# Fitting a helical minibinder to a TIGR03086 family protein

This site mixes oily and polar chemistry. Phenylalanines and methionines lie among hydroxyl groups, an arginine and a loop with exposed backbone. A binder has to cover the nonpolar surface while replacing the hydrogen bonds that polar groups lose when water leaves.

The target is a TIGR03086 family protein from Actinomycetota: MIGTSTDETPAERFARRAQDLFATVDAVAPDRWDDPSPCEGWTVRDVARHVVDVQGTFAGFVDRELQPFASVDDDPAQAVRSSVSQVLALLEDPEVAQQPHTGVFGASTFEATTDRFASVDLVIHRWDLGTGAGVPVALDERDVAACLADVDALPPDLREMMRTAGAFGPELTPPEGADAQTRLLATLGRKAW

The starting binder has 63 residues and three helices: MKRFEKPEELLEYVKEEGKDLTSSELQRIIYDVLDKVAENPDSLSDEEMKAFYEILKEIKENQ

Predicted complex (target, then binder):
Amino acid sequence: MIGTSTDETPAERFARRAQDLFATVDAVAPDRWDDPSPCEGWTVRDVARHVVDVQGTFAGFVDRELQPFASVDDDPAQAVRSSVSQVLALLEDPEVAQQPHTGVFGASTFEATTDRFASVDLVIHRWDLGTGAGVPVALDERDVAACLADVDALPPDLREMMRTAGAFGPELTPPEGADAQTRLLATLGRKAW
Amino acid sequence: MKRFEKPEELLEYVKEEGKDLTSSELQRIIYDVLDKVAENPDSLSDEEMKAFYEILKEIKENQ
Repeated sequence: MIGTSTDETPAERFARRAQDLFATVDAVAPDRWDDPSPCEGWTVRDVARHVVDVQGTFAGFVDRELQPFASVDDDPAQAVRSSVSQVLALLEDPEVAQQPHTGVFGASTFEATTDRFASVDLVIHRWDLGTGAGVPVALDERDVAACLADVDALPPDLREMMRTAGAFGPELTPPEGADAQTRLLATLGRKAW
Repeated sequence: MKRFEKPEELLEYVKEEGKDLTSSELQRIIYDVLDKVAENPDSLSDEEMKAFYEILKEIKENQ
């Protein structure tokens, strides 16, 4: 019966998504990092840079700085692994995960905000990285279903705000009969056909 | 970072101080706005939603 997001804690979900991302990143050939990605104007390396920057931003919500790691320019795979693993470690510490984060409104816990945004980034940008580098990506069905349900539940005003913030591009119309992954990616402005 | 009770106050802050904020600080504000709106969008007035939207536009156009 239900199963859904209640089968994993936010930390468990982030960890699983991180491992999926790491497998894709480890498969990127060294000479493919500067290839174009599905994100207009971004190389595969630029997508990795964005993933790394997001981890630093989220650590900042609980007044942490990430410990040093290789730059995305020198070793993008290590940069992704180290930055994402450090945020996972914060989620695995209940005293940190349950903190109200230090944002301007102070309402959500670090755990809730990270699960809503940074964790989803690991799923979507895994597809961007792999696709740009020629590494096939099949997203986990649980993640596809959860992301589709979230987008389907968005009120129009919130959807427009997320687009204005750069969270996703203009919605595309997928081919008739497209599978769930292709439909999700189209909703997020990605052409996977 | 400074805390706010109302989105109109944050909008004024971004208009007045936004050019002095780092990219990281501006990105944190974006996530805070999206998080606040996503928690309970039906509880927000039209005026509050408009203010949140203007905050995001102000940040995007300047950074």

All structures and binding changes here are computational predictions rather than observations. Each design is compared with the parent sequence, the best one so far. Edited residues belong to the binder, and the residues they touch belong to the target.

## Asp35Leu/Glu39Val/Phe52Leu

Asp35 hydrogen-bonds to Ser108 and Thr113 and forms a salt bridge with Arg116. Glu39 grazes Arg116, while Phe52 rests against Phe105 and Met161. Predicted binding is weaker. The binder docks differently, with Leu35 against Val54, Thr57, Phe58 and Phe117, perhaps because leucine cannot supply aspartate's polar bonds.

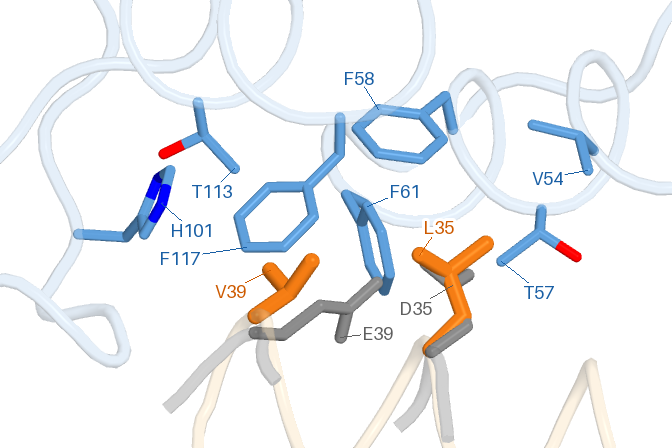
Asp35Leu and Glu39Val near target Phe58, Phe61 and Phe117, with the old binder laid onto the new pose (old side chains gray, new orange, target blue). Here and below, any dashes link polar atoms that lie close in one sampled model; the text follows the consensus of the predictions, so the two can differ.

## Ala38Leu/Glu39Asn/Met49Ile

Ala38 touches Arg116, Glu39 skims it, and Met49 meets Asp157 and Met161. Predicted binding is essentially unchanged. Leu38 adds Phe117 and Leu154, Asn39 hydrogen-bonds to Arg116, and Ile49 moves to Leu158. Losses elsewhere may offset these gains.

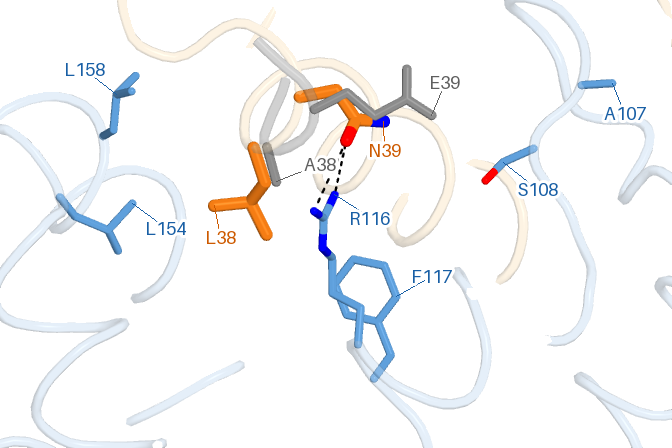
Ala38Leu and Glu39Asn beside target Arg116, Phe117 and Leu154.

## Phe4Asp/Asp35Leu/Tyr53Leu

Phe4 holds Val104 through packing and a backbone hydrogen bond, Asp35 bonds to Ser108, Thr113 and Arg116, and Tyr53 covers Glu160 and Met161. These edits are expected to hurt badly. No reliable placement emerges, leaving no new contacts to interpret.

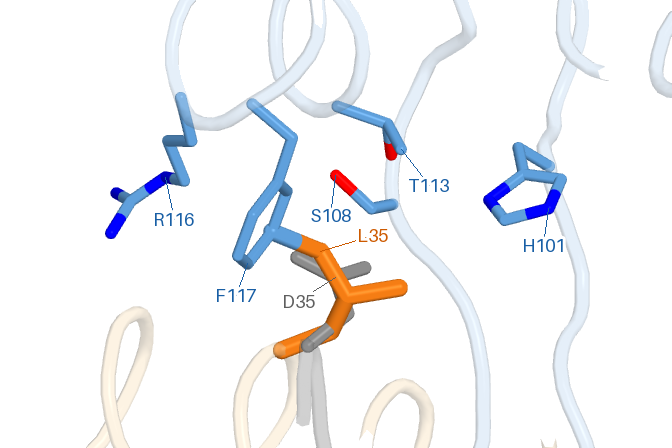
Asp35Leu with target Ser108, Thr113 and Arg116.

## Phe4Leu/Gln27Arg/Leu34Lys

Phe4 lies on Val104, Gln27 brushes Thr57, and Leu34 nestles among Phe117, Met161 and Met162. The design is predicted to bind far worse, and its position is uncertain. Burying lysine's charge among oily side chains is a plausible cause, though not an isolated one.

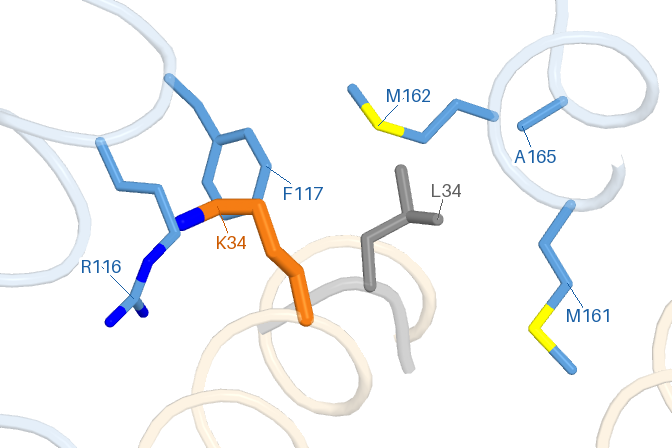
Leu34Lys, laid onto the earlier pose, near target Phe117, Met161 and Met162.

## Tyr31Ala

Tyr31 spans Thr57, Phe58, Phe61 and Phe117. Trimming it to alanine is expected to hurt. Ala31 reaches only Phe117, and binder Asp35 loses its bond to Ser108. This lone edit suggests that the ring fills an aromatic hollow too large for a methyl group.

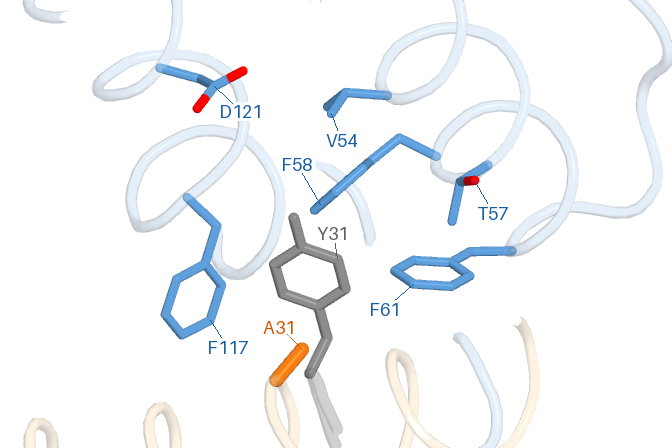
Tyr31Ala among target Thr57, Phe58, Phe61 and Phe117.

## Lys2Gly/Leu10Tyr/Val33Lys

Lys2 hardly meets Val104, Leu10 leans on Phe105, and Val33 only grazes that ring. Predicted binding is much weaker, with no trustworthy arrangement. A bulkier or charged neighbour might disturb the fit around Phe105, but contacts cannot settle this.

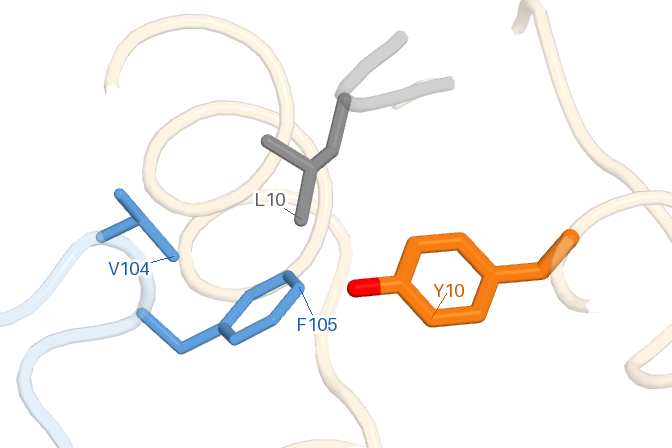
Leu10Tyr, laid onto the earlier pose, beside target Val104 and Phe105.

## Tyr31His/Asp32Glu/Pro41Trp

Tyr31 occupies the aromatic hollow, Asp32 hydrogen-bonds to the Val104 backbone, and Pro41 touches Pro155. This design is predicted to bind worse. Glu32 adds a bond to the Phe105 backbone and Trp41 reaches Asp157 and Leu158, but His31 loses Thr57. The smaller, more polar ring may cost more than the additions repay.

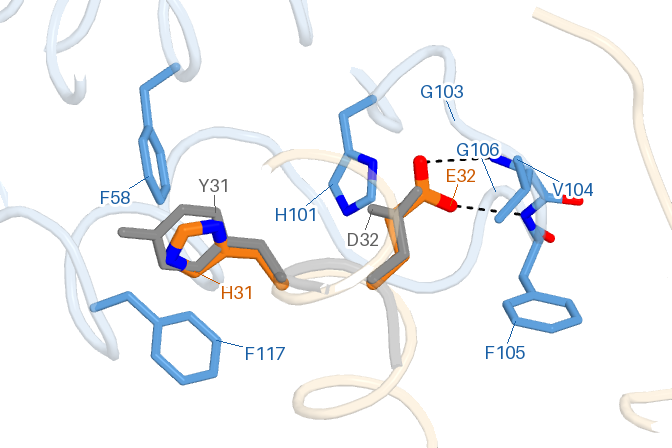
Asp32Glu and Tyr31His near target Phe58, Val104, Phe105 and Phe117.

## Arg28Met

Arg28 lies against Phe61 and hydrogen-bonds to Thr102. Methionine here is expected to help, and this design becomes the parent sequence. Met28 gives up the Thr102 bonds and settles on Thr57, Gly60 and Phe61. A flexible, uncharged side chain probably suits this helix face, since exposed hydrogen bonds often gain little over bonds to water.

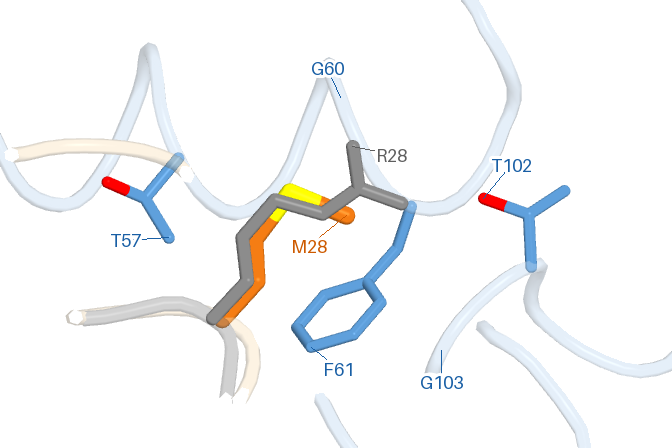
Arg28Met near target Thr57, Gly60, Phe61 and Thr102.

## Ser24Arg/Lys36Tyr/Met49Leu

Ser24 now hydrogen-bonds to Thr57, Lys36 touches Phe105 and Ala107, and Met49 meets Asp157. Predicted binding is stronger, so all three edits carry forward. Arg24 lies along Gly56 and Thr57, Tyr36 covers Phe105 and Gly106, and Leu49 adds Met161. Binder Phe4 and Pro7 also reach Phe105. Fuller enclosure of that ring may contribute, although no edit can claim sole credit.

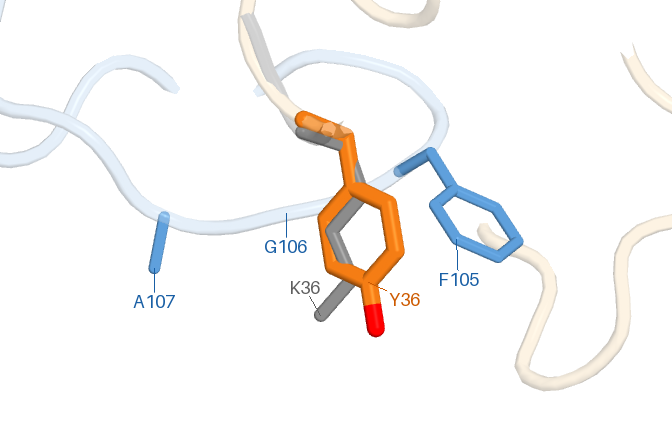
Lys36Tyr beside target Phe105, Gly106 and Ala107.

## Gln27Val/Tyr31Lys/Ala38Tyr

Gln27 hydrogen-bonds to Thr57, Tyr31 sits in its hollow, and Ala38 touches Arg116. The design is predicted to bind much worse. The binder shifts: Val27 takes over Phe58 and Phe61, Lys31 contacts Thr113 and Phe117, and Tyr38 extends to Asp150, Ala153 and Leu154. Losing the ring at position 31 is again a likely factor.

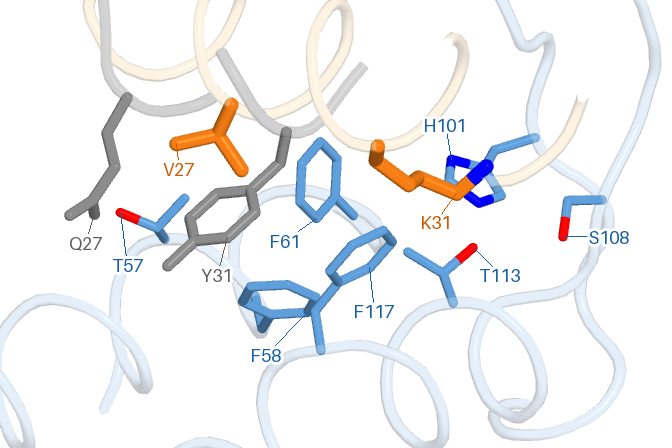
Tyr31Lys and Gln27Val near target Phe58, Phe61, Thr113 and Phe117.

## Asp35Ala/Val37Phe/Glu39Thr

Asp35 bonds to Ser108, Thr113 and Arg116, Val37 touches Leu158 and Met161, and Glu39 now pairs with Arg116. These edits are expected to hurt. Phe37 adds Asp157, but Ala35 and Thr39 scarcely reach the target. Leaving Arg116 without either acidic partner probably matters most.

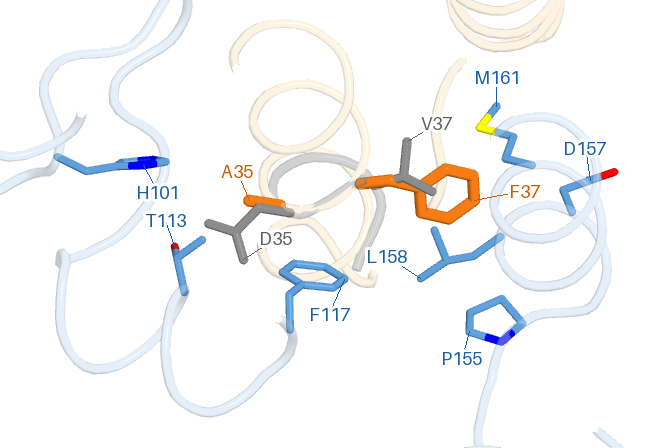
Asp35Ala and Val37Phe with target Thr113, Phe117, Leu158 and Met161.

## Arg3His

Arg3 hydrogen-bonds to the backbone of Gly103 and Gly106. Predicted binding holds steady. His3 keeps the Gly103 bond and lies against Val104, Phe105 and Gly106, apparently an even trade of polar bonding for packing.

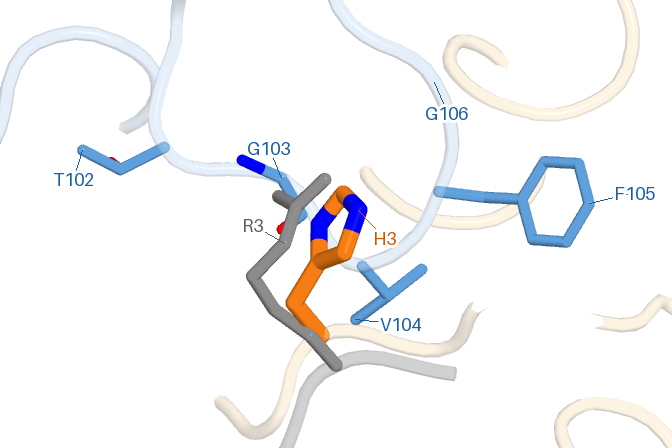
Arg3His along the target loop from Thr102 to Gly106.

## Glu5Tyr

Glu5 makes only glancing contact with Phe105. The edit is expected to make little difference. Tyr5 finds no lasting partner, so its ring presumably buries no target surface.

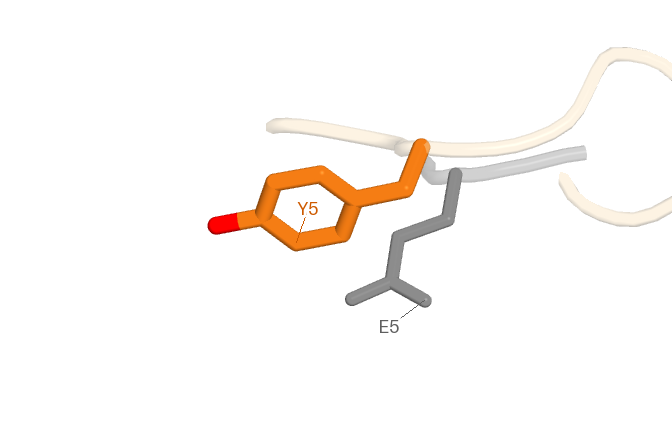
Glu5Tyr, with no target residue close enough to draw.

## Pro7Trp/Tyr36Thr/Lys60Tyr

Pro7 and Tyr36 both rest on Phe105, Tyr36 also covers Gly106, and Lys60 skims Arg163 and Thr164. Predicted binding is far weaker. Trp7 retains Phe105 and Tyr60 finds Ala165, but Thr36 hardly reaches the loop, and binder Phe4 leaves Phe105. Uncovering that ring may explain the drop.

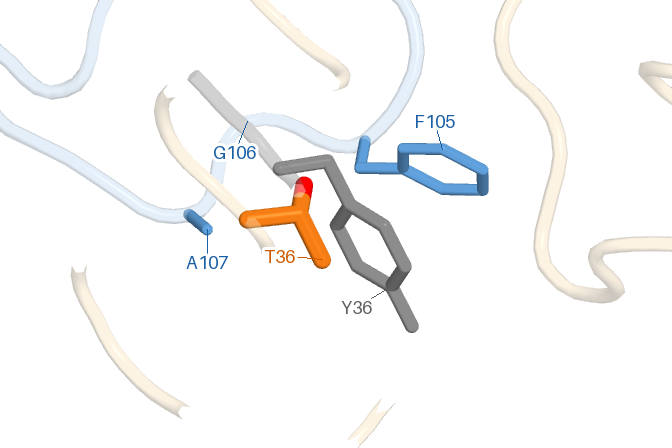
Tyr36Thr beside target Phe105, Gly106 and Ala107.

## Ile30Ala

Ile30 just brushes Ala165. The design is predicted to bind about as well as the parent sequence. Ala30 makes no stable contact, suggesting that isoleucine contributes little at this edge.

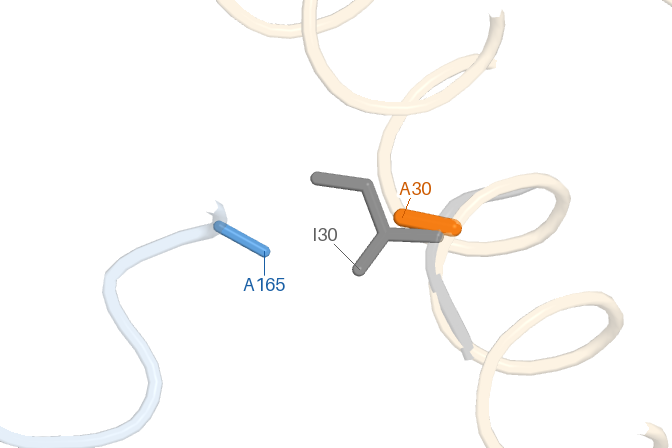
Ile30Ala near target Ala165.

## Ile30Lys/Ala38Leu/Glu39Asp

Ile30 grazes Ala165, Ala38 touches Arg116, and Glu39 forms a salt bridge with it. This combination is predicted to bind better and becomes the parent sequence. Lys30 rests on Ala165, Leu38 adds Phe117 and Met162, and Asp39 keeps the bridge. Extra packing with the charge pair intact may be the reason. Ala38Leu also appears in an earlier neutral design, so it cannot be credited alone.

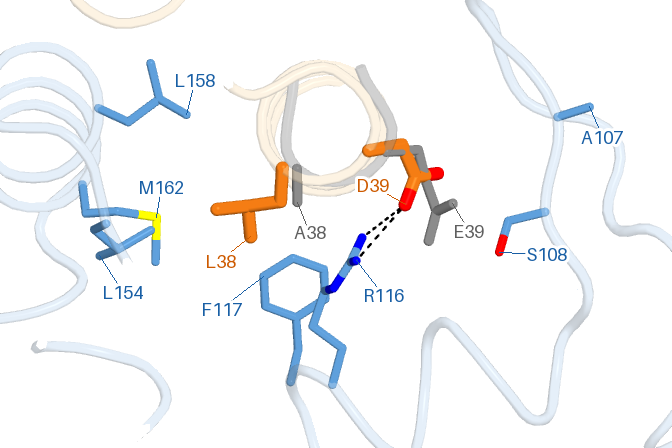
Ala38Leu and Glu39Asp near target Arg116, Phe117 and Met162.

## Asp32Ser/Leu44Phe/Ser45Thr

Asp32 touches Gly103 and Val104 and bonds to the Val104 backbone, while Leu44 and Ser45 have no regular partners. Predicted binding stays level. Ser32 preserves the hydrogen bond, suggesting that charge is dispensable here, and Phe44 and Thr45 remain unengaged.

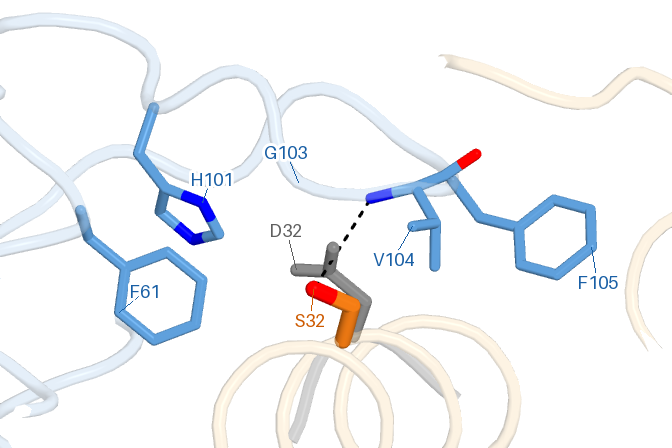
Asp32Ser beside target Gly103, Val104 and Phe105.

## Ile29Pro/Pro41Met/Phe52Trp

Ile29 meets Val104, Pro41 meets Pro155, and Phe52 bridges Phe105 and Met161. These edits are expected to hurt severely. Pro29 nearly loses Val104, Met41 moves to Leu158, and Trp52 keeps only Phe105. Proline lacks the backbone NH that a helix needs and may distort the second helix, though the larger ring could also crowd the fit.

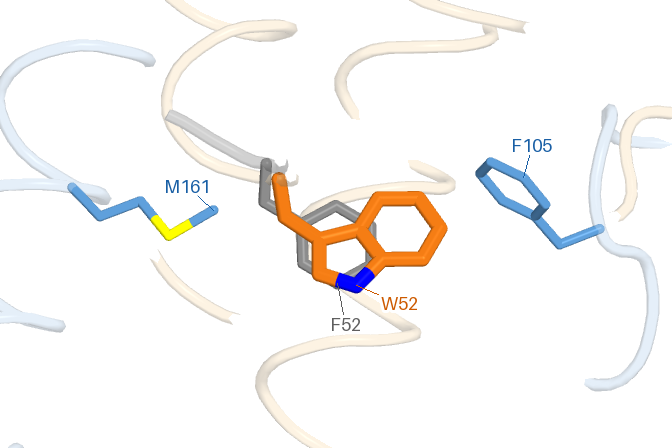
Phe52Trp with target Phe105 and Met161.

## What this target wants

The best design carries Ser24Arg/Arg28Met/Ile30Lys/Lys36Tyr/Ala38Leu/Glu39Asp/Met49Leu. It is predicted to bind far better than the starting binder, with a confidently modelled interface.

Its sequence is: MKRFEKPEELLEYVKEEGKDLTSRELQMIKYDVLDYVLDNPDSLSDEELKAFYEILKEIKENQ

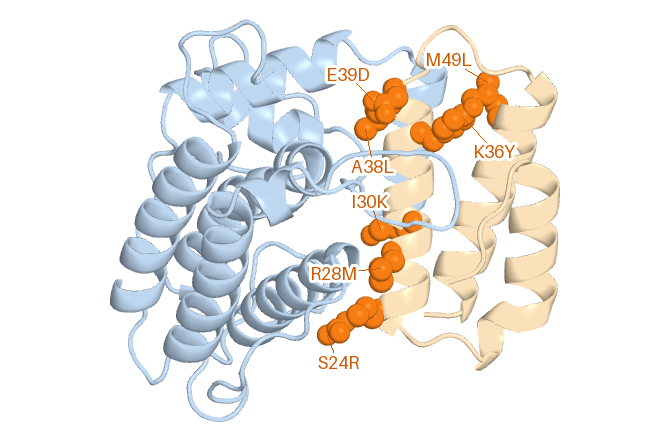
The final complex, with the target pale blue, the binder pale orange and side chains that differ from the start as orange spheres.

The predictions favor an interface carried by the binder's second helix. The clearest evidence, from single edits, supports a large aromatic at binder position 31, against target Phe58, Phe61 and Phe117, and methionine over arginine at 28, against target Gly60 and Phe61.

Combined edits give less certain guidance. They favor aspartate at binder position 35 for target Ser108, Thr113 and Arg116, a second acid at 39, and leucines at 34 and 38 over target Phe117 and Met162. Around target Val104 and Phe105, they favor keeping binder Phe4, Leu10, Tyr36 and Phe52, with a hydrogen-bonding side chain at 32. Binder positions 3, 5, 30, 44 and 45 appear more forgiving.

The changes to avoid, on these predictions, are removing the carboxylate at 35, shrinking the ring at 31 or 36, placing a charge at 34 and putting proline inside the central helix.